Designing a minibinder against a Labedella cyclase

The target is a cyclase from Labedella, possibly one domain of it: MTVRLHLETVLPVPPGVAFDLARDLDAHLASMRSSGERIVAGRTGGLIGAGEFVAWRARHLGLPFTLMSRITAFEEGEMFVDEEIAGPFRSLRHEHRFSGHPDGCLMTDHIVFQAPFGPMGRVAERFVLERYMRELIEERNRHLVGAARESRSFLSGTSAQP

The starting binder is a three-helix protein of 83 residues: DDAIDALLREYRALQDRVIALLESGDPDAQREIDELADRAYEVYVRAVAPNSREVLREYRRLFPADLDDPDDALAFWEEYFAQ

Folding the sequences together gives this model.
Amino acid sequence: MTVRLHLETVLPVPPGVAFDLARDLDAHLASMRSSGERIVAGRTGGLIGAGEFVAWRARHLGLPFTLMSRITAFEEGEMFVDEEIAGPFRSLRHEHRFSGHPDGCLMTDHIVFQAPFGPMGRVAERFVLERYMRELIEERNRHLVGAARESRSFLSGTSAQP
Amino acid sequence: DDAIDALLREYRALQDRVIALLESGDPDAQREIDELADRAYEVYVRAVAPNSREVLREYRRLFPADLDDPDDALAFWEEYFAQ
Repeated sequence: MTVRLHLETVLPVPPGVAFDLARDLDAHLASMRSSGERIVAGRTGGLIGAGEFVAWRARHLGLPFTLMSRITAFEEGEMFVDEEIAGPFRSLRHEHRFSGHPDGCLMTDHIVFQAPFGPMGRVAERFVLERYMRELIEERNRHLVGAARESRSFLSGTSAQP
Repeated sequence: DDAIDALLREYRALQDRVIALLESGDPDAQREIDELADRAYEVYVRAVAPNSREVLREYRRLFPADLDDPDDALAFWEEYFAQ
């Protein structure tokens, strides 16, 4: 069964800044410190780029797992895609897009994943996993909004120079 | 459960093999990576299938407002996995 999520978030920074915030592994780790998520292999910090991989180890819904993903598409300042190499899903693809917005940047998340459950599990799987995944991405996006505000505030407070 | 613990240990071992192959950068390793990833996935599914009640318990803890809905699909899932 395939689950599809679409989320839209306005970040108060230009698209190029939002693009770098979204692929910043250090920012992600900071937002997930209380959940115990950590990198165990691949790129361990900084701005993940084309063809690089990261292995995340975490506990979600009471279950331990490792998710290994790679950046499989990358258009500087415009979009990137990470896809599961190995992990708790049969497949997982996350597309991130960045475009102009009057208040900064419109960031979109398009997530498609597949996990196996029994016949009745399609309804329960869609409800539970979709709800949980949506909350994880919304939390990550709230953190990115906060990071974007700090970046804008720093520039305004120290130098408003071009 | 000893059987679930053994499956989770096998899952970790398979994933460690995938990581090692990814870090080696060997261009000929992709077929083996895909095979190991498929095996790790199947082992993981077997390990977590008996833990459906624990998953639902954690969901209830994280999203208590969702469970006050009389049409809550989560109550339906609990009944399904009880069979």

The site spans target strands bearing Arg57, Thr66 and Met68, loops bearing Leu61, Pro88 and Pro116, and a helix bearing Val128 and Arg131. All structures and binding effects here are computed, not measured. Each mutant is made from, and compared with, the incumbent, the best design so far. Swaps are always in the binder.

1. Tyrosine 44 to arginine with phenylalanine 63 to histidine is predicted to be very harmful. Binder Tyr44 hydrogen-bonds to the backbone of target Pro64 and rests against Phe65 and Pro88, while binder Phe63 meets the target helix around Tyr132. The mutant cannot be placed reliably. More polar side chains may suit these surfaces poorly, but neither swap is isolated.

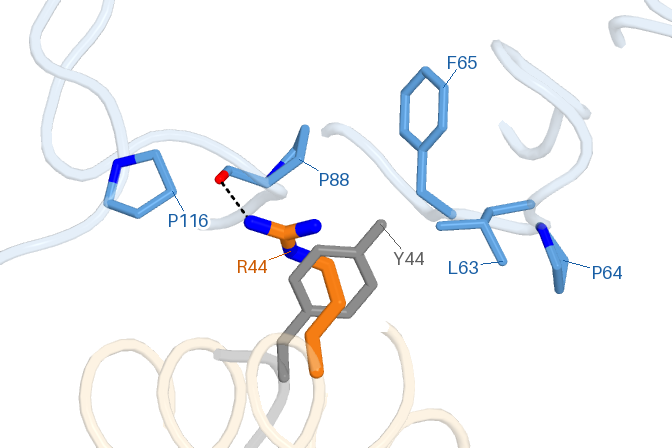
Tyrosine 44 to arginine near target Pro64, Phe65 and Pro88, with the old side chain gray, the new orange and target residues blue. Each close-up shows one of several predicted models, with close polar atoms joined by dashes; the description keeps to bonds found in a majority of the models.

2. Glutamate 23 to lysine with valine 45 to leucine is predicted to impair binding. Leu45 touches target Pro116 as valine does, and position 23 still only grazes target Ala41 and Phe53. These contacts do not explain the loss.

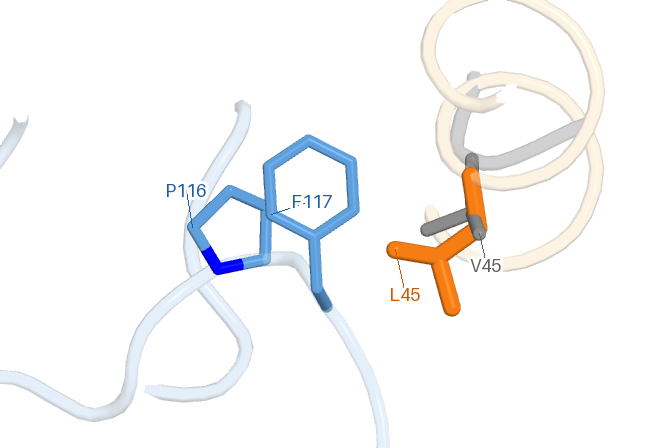
Valine 45 to leucine beside target Pro116 and Phe117.

3. Tyrosine 59 to glutamate with aspartate 66 to glutamine is disfavored by the calculation. In helix 2, Tyr59 lies against target Phe127, Val128 and Arg131, whereas glutamate only brushes Val128. Neutral Gln66 gives up the salt bridge to target Arg131. Losing either the ring or the charge pair could be responsible.

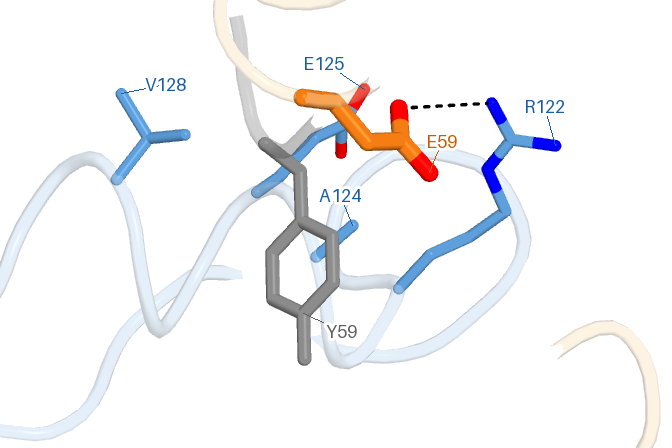
Tyrosine 59 to glutamate near target Ala124, Glu125 and Val128, with the old binder overlaid on the new pose.

4. Arginine 12 to leucine, leucine 56 to glutamine and tyrosine 59 to leucine together are predicted to destabilize the complex. Leu12 removes a positive charge beside target Arg57 but hardly reaches it, and Gln56 only skims target Glu125. Leu59 meets target Leu61 instead of the helix. Binder Tyr11 also loses its hydrogen bond, and Asp16 its salt bridge. Both mutants lacking Tyr59 suffer, hinting that its ring helps seat this design.

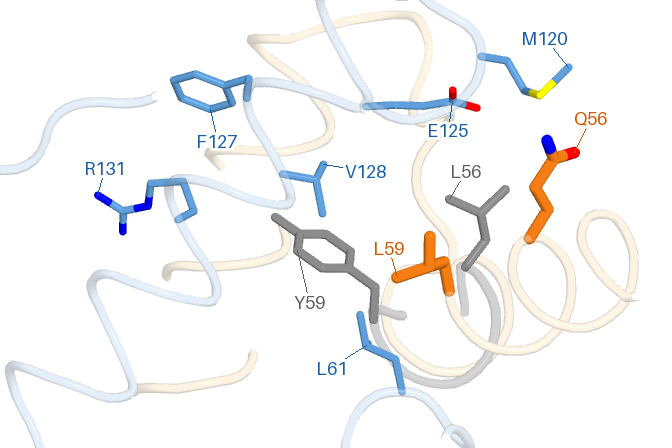
Tyrosine 59 to leucine and leucine 56 to glutamine near target Leu61, Glu125, Phe127 and Arg131.

5. Leucine 22 to alanine with phenylalanine 63 to histidine is predicted to impair binding severely. Leu22, in helix 1, covers target Phe53 and Ile85, a greasy patch that alanine is probably too short to fill. Again no dependable pose emerges. His63 is common to both such mutants, making it a suspect, though it never appears alone.

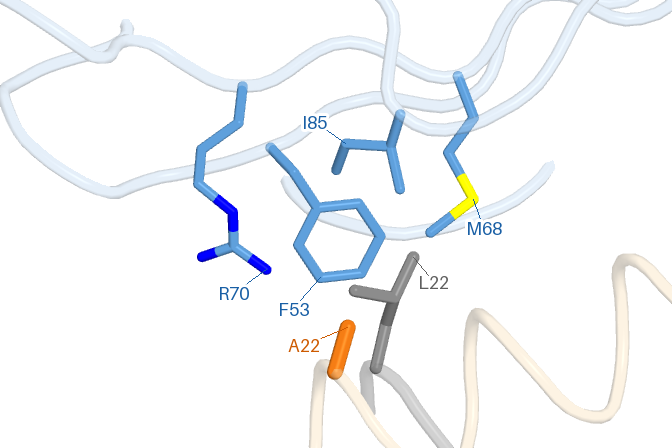
Leucine 22 to alanine beside target Phe53 and Ile85.

6. Leucine 8 to threonine with tyrosine 80 to arginine is predicted to be harmless, and the incumbent stays. Thr8 retains little of leucine's contact with target Pro64, and Arg80, in helix 3, leaves target Met120. Neither hydrophobic contact seems essential in this design.

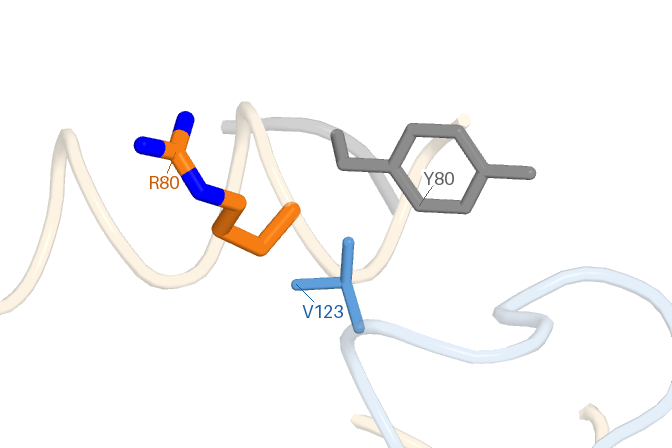
Tyrosine 80 to arginine near target Val123, with the old binder overlaid on the new pose.

7. With leucine 22 to isoleucine and tyrosine 80 to aspartate, predicted binding is essentially unchanged. Ile22 still covers target Phe53 and Ile85, as suits a similarly sized hydrophobic residue. Asp80 trades target Met120 for Ala124 and a backbone hydrogen bond with Arg122. Position 80 appears to tolerate either charge.

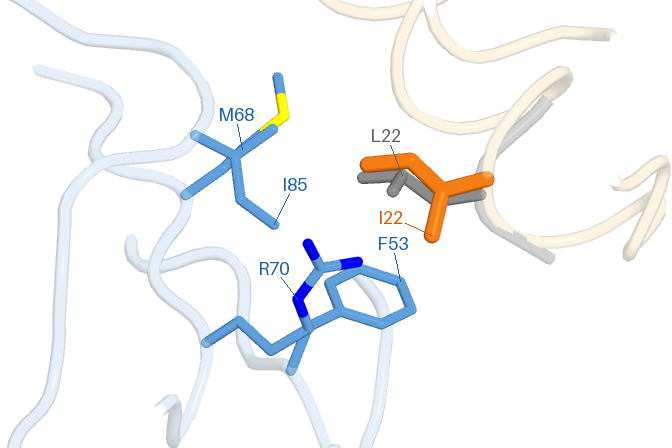
Leucine 22 to isoleucine beside target Phe53 and Ile85.

8. The calculation is indifferent to valine 45 to glycine with tryptophan 77 to isoleucine. Gly45 lets go of target Pro116, and Ile77 meets target Phe127 instead of Ala124 and Val128. Position 45 seems to contribute little, while a smaller hydrophobic residue at 77 finds another partner.

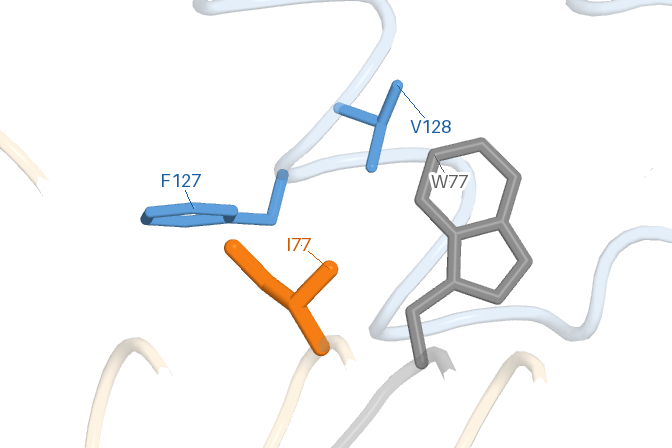
Tryptophan 77 to isoleucine near target Phe127 and Val128, with the old binder overlaid on the new pose.

9. Proline 50 to tyrosine with asparagine 51 to histidine is predicted to be helpful, and this mutant becomes the incumbent. Position 50 stays clear of the target. His51 keeps asparagine's contact with target Leu63, adds Gly62 and hydrogen-bonds to the backbone of Leu61. Binder Glu42 also gains a salt bridge to target Arg90. A ring that can hydrogen-bond plausibly suits this loop, although removing proline from helix 2 may also help.

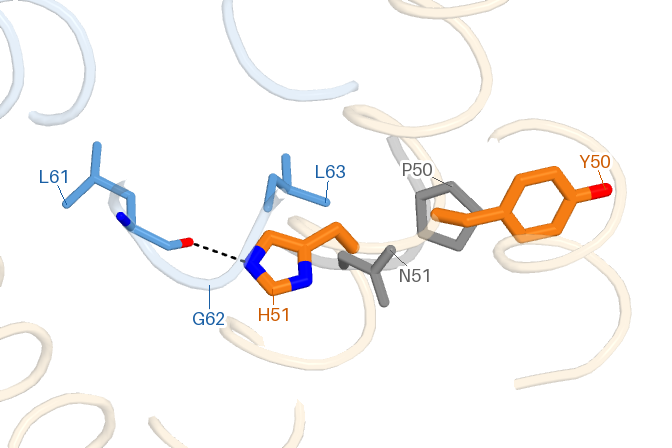
Asparagine 51 to histidine and proline 50 to tyrosine near target Leu61, Gly62 and Leu63.

10. Tyrosine 44 to phenylalanine with leucine 74 to isoleucine is predicted to be harmless, but does not displace the incumbent. Phe44 keeps target Leu63, Phe65 and Pro88 and adds Pro116, while Ile74 drops away from target Val128. The ring at 44 apparently matters more than its hydroxyl.

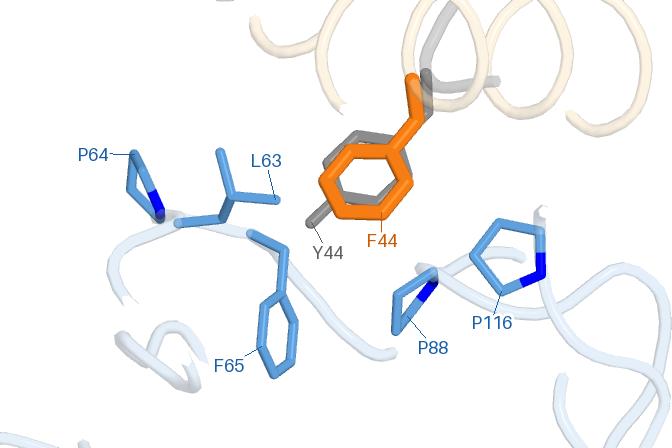
Tyrosine 44 to phenylalanine among target Leu63, Phe65, Pro88 and Pro116.

11. Arginine 12 to aspartate with serine 52 to valine is predicted to improve binding, and both swaps are carried forward. Arg12 faces target Arg57, like charge against like. Asp12 forms a salt bridge with it instead, while binder Asp16 loses its own. Val52 reaches target Phe117, which serine does not, and helix 3 gains contact with target Tyr132. Relieved repulsion and added hydrophobic contact could both contribute.

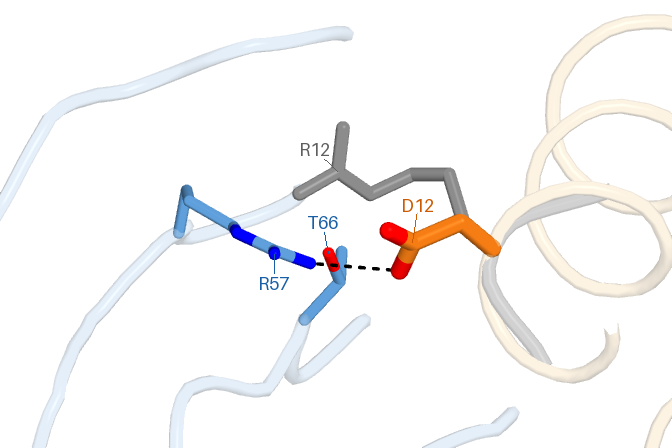
Arginine 12 to aspartate near target Arg57 and Thr66.

12. Glutamate 23 to asparagine with serine 24 to alanine is predicted to be neutral, so the incumbent stands. Asn23 only grazes target Phe53, and position 24 makes no lasting contact either way. This edge of the interface does not seem to need a negative charge.

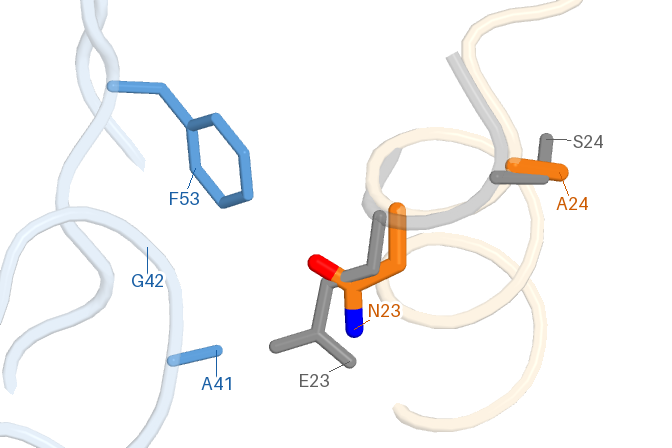
Glutamate 23 to asparagine and serine 24 to alanine near target Ala41, Gly42 and Phe53.

13. Valine 45 to methionine with proline 70 to arginine is neither favored nor disfavored by the calculation. Met45 keeps the contact with target Pro116, while Arg70, in helix 3, gives up proline's contact with target Phe127. With both glycine and methionine tolerated at 45, suspicion for mutant 2 shifts toward Lys23, without proof.

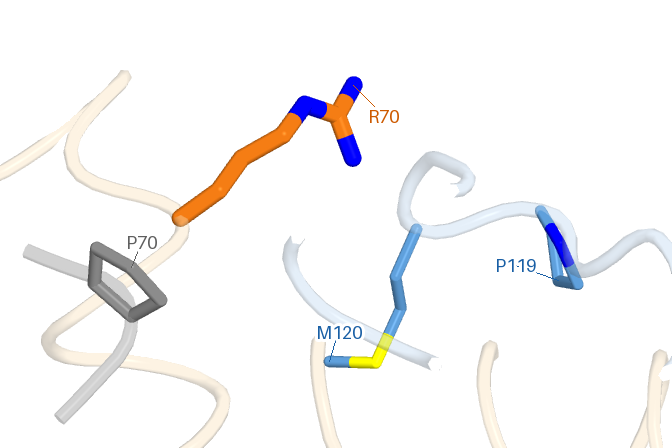
Proline 70 to arginine near target Pro119 and Met120, with the old binder overlaid on the new pose.

14. Isoleucine 4 to tryptophan with tyrosine 44 to methionine is predicted to destabilize the complex greatly. Trp4 makes a new contact with target Leu63. Met44 touches target Pro88 and Pro116 but loses Phe65 and the hydrogen bond to Pro64, and binder Tyr41 slips off Pro88. Taken with the arginine and phenylalanine mutants, this suggests that 44 needs an aromatic ring, though bulky Trp4 may share the blame.

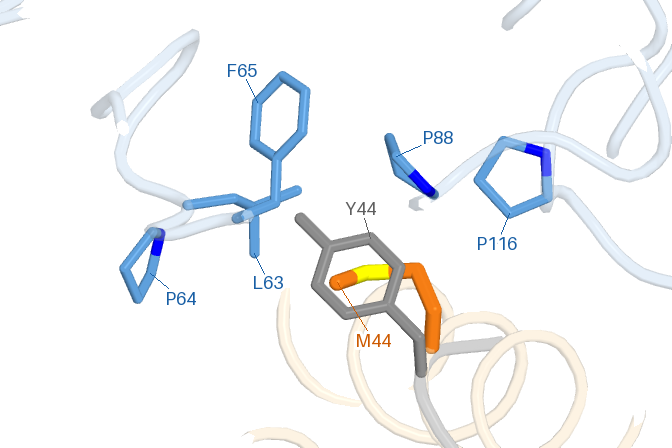
Tyrosine 44 to methionine among target Pro64, Phe65, Pro88 and Pro116.

15. Alanine 3 to valine, glutamate 23 to asparagine and glutamate 79 to tryptophan together are favored by the calculation, giving a new incumbent. Val3 and Trp79 stay off the target, and Asn23 only skims target Phe53. The changes lie elsewhere: binder Trp77 gains target Phe117 and Glu125, Leu74 moves from target Arg131 to Ala124, and Asp71 loses its salt bridge to Arg131. Helix 3 seems to settle differently, for reasons the contacts leave open.

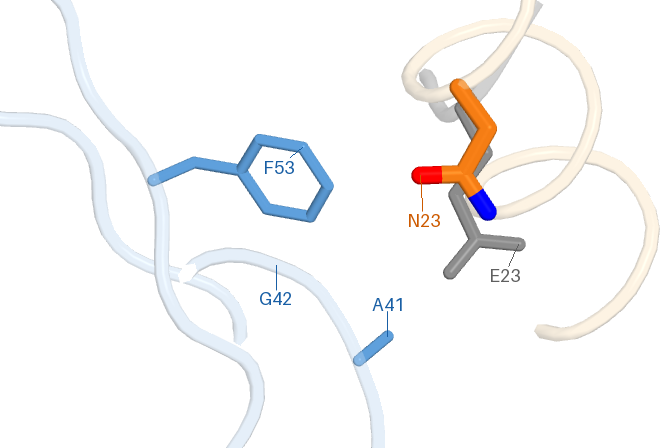
Glutamate 23 to asparagine near target Ala41, Gly42 and Phe53.

This last mutant is the overall best, with a confidently modelled interface and predicted binding far better than at the start. It carries Val3, Asp12, Asn23, Tyr50, His51, Val52 and Trp79.

Its sequence is: DDVIDALLREYDALQDRVIALLNSGDPDAQREIDELADRAYEVYVRAVAYHVREVLREYRRLFPADLDDPDDALAFWEWYFAQ

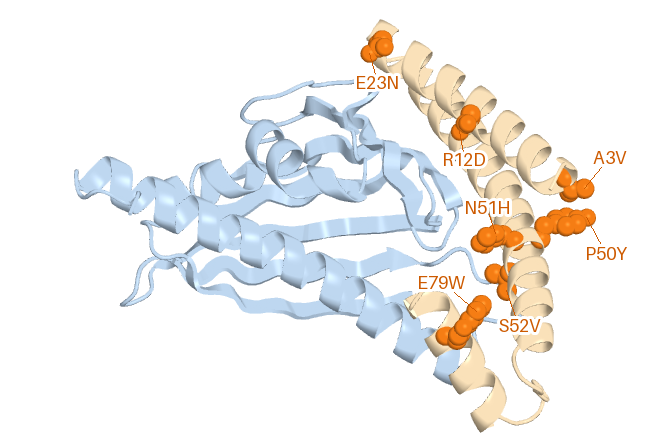
The final complex, with the target pale blue, the binder pale orange and side chains that differ from the start as orange spheres.

So what does this target want? On binder helix 1, the predictions favor an acid at 12 facing target Arg57, hydrogen bonds from Tyr11 and Gln15 to the backbone of target Thr66, and hydrophobic residues at 18, 19 and 22 over target Met68, Phe53 and Ile85. On helix 2, they favor aromatic rings at 41 and 44 around target Pro88, histidine at 51 against the Leu61 loop, and valine at 52 against target Phe117.

In the final model, binder Trp77 and Phe81 cover target Phe117 and Val128, and binder Glu78 pairs with target Arg131. Binder Tyr59 and Phe63 are no longer among the main contacts, so their apparent importance may belong to the starting pose.

The predictions argue against a nonaromatic residue at 44, alanine at 22 and positive charge at 12, and, in the starting pose, against replacing Tyr59 or putting histidine at 63. These preferences are inferences, because every swap comes with at least one other.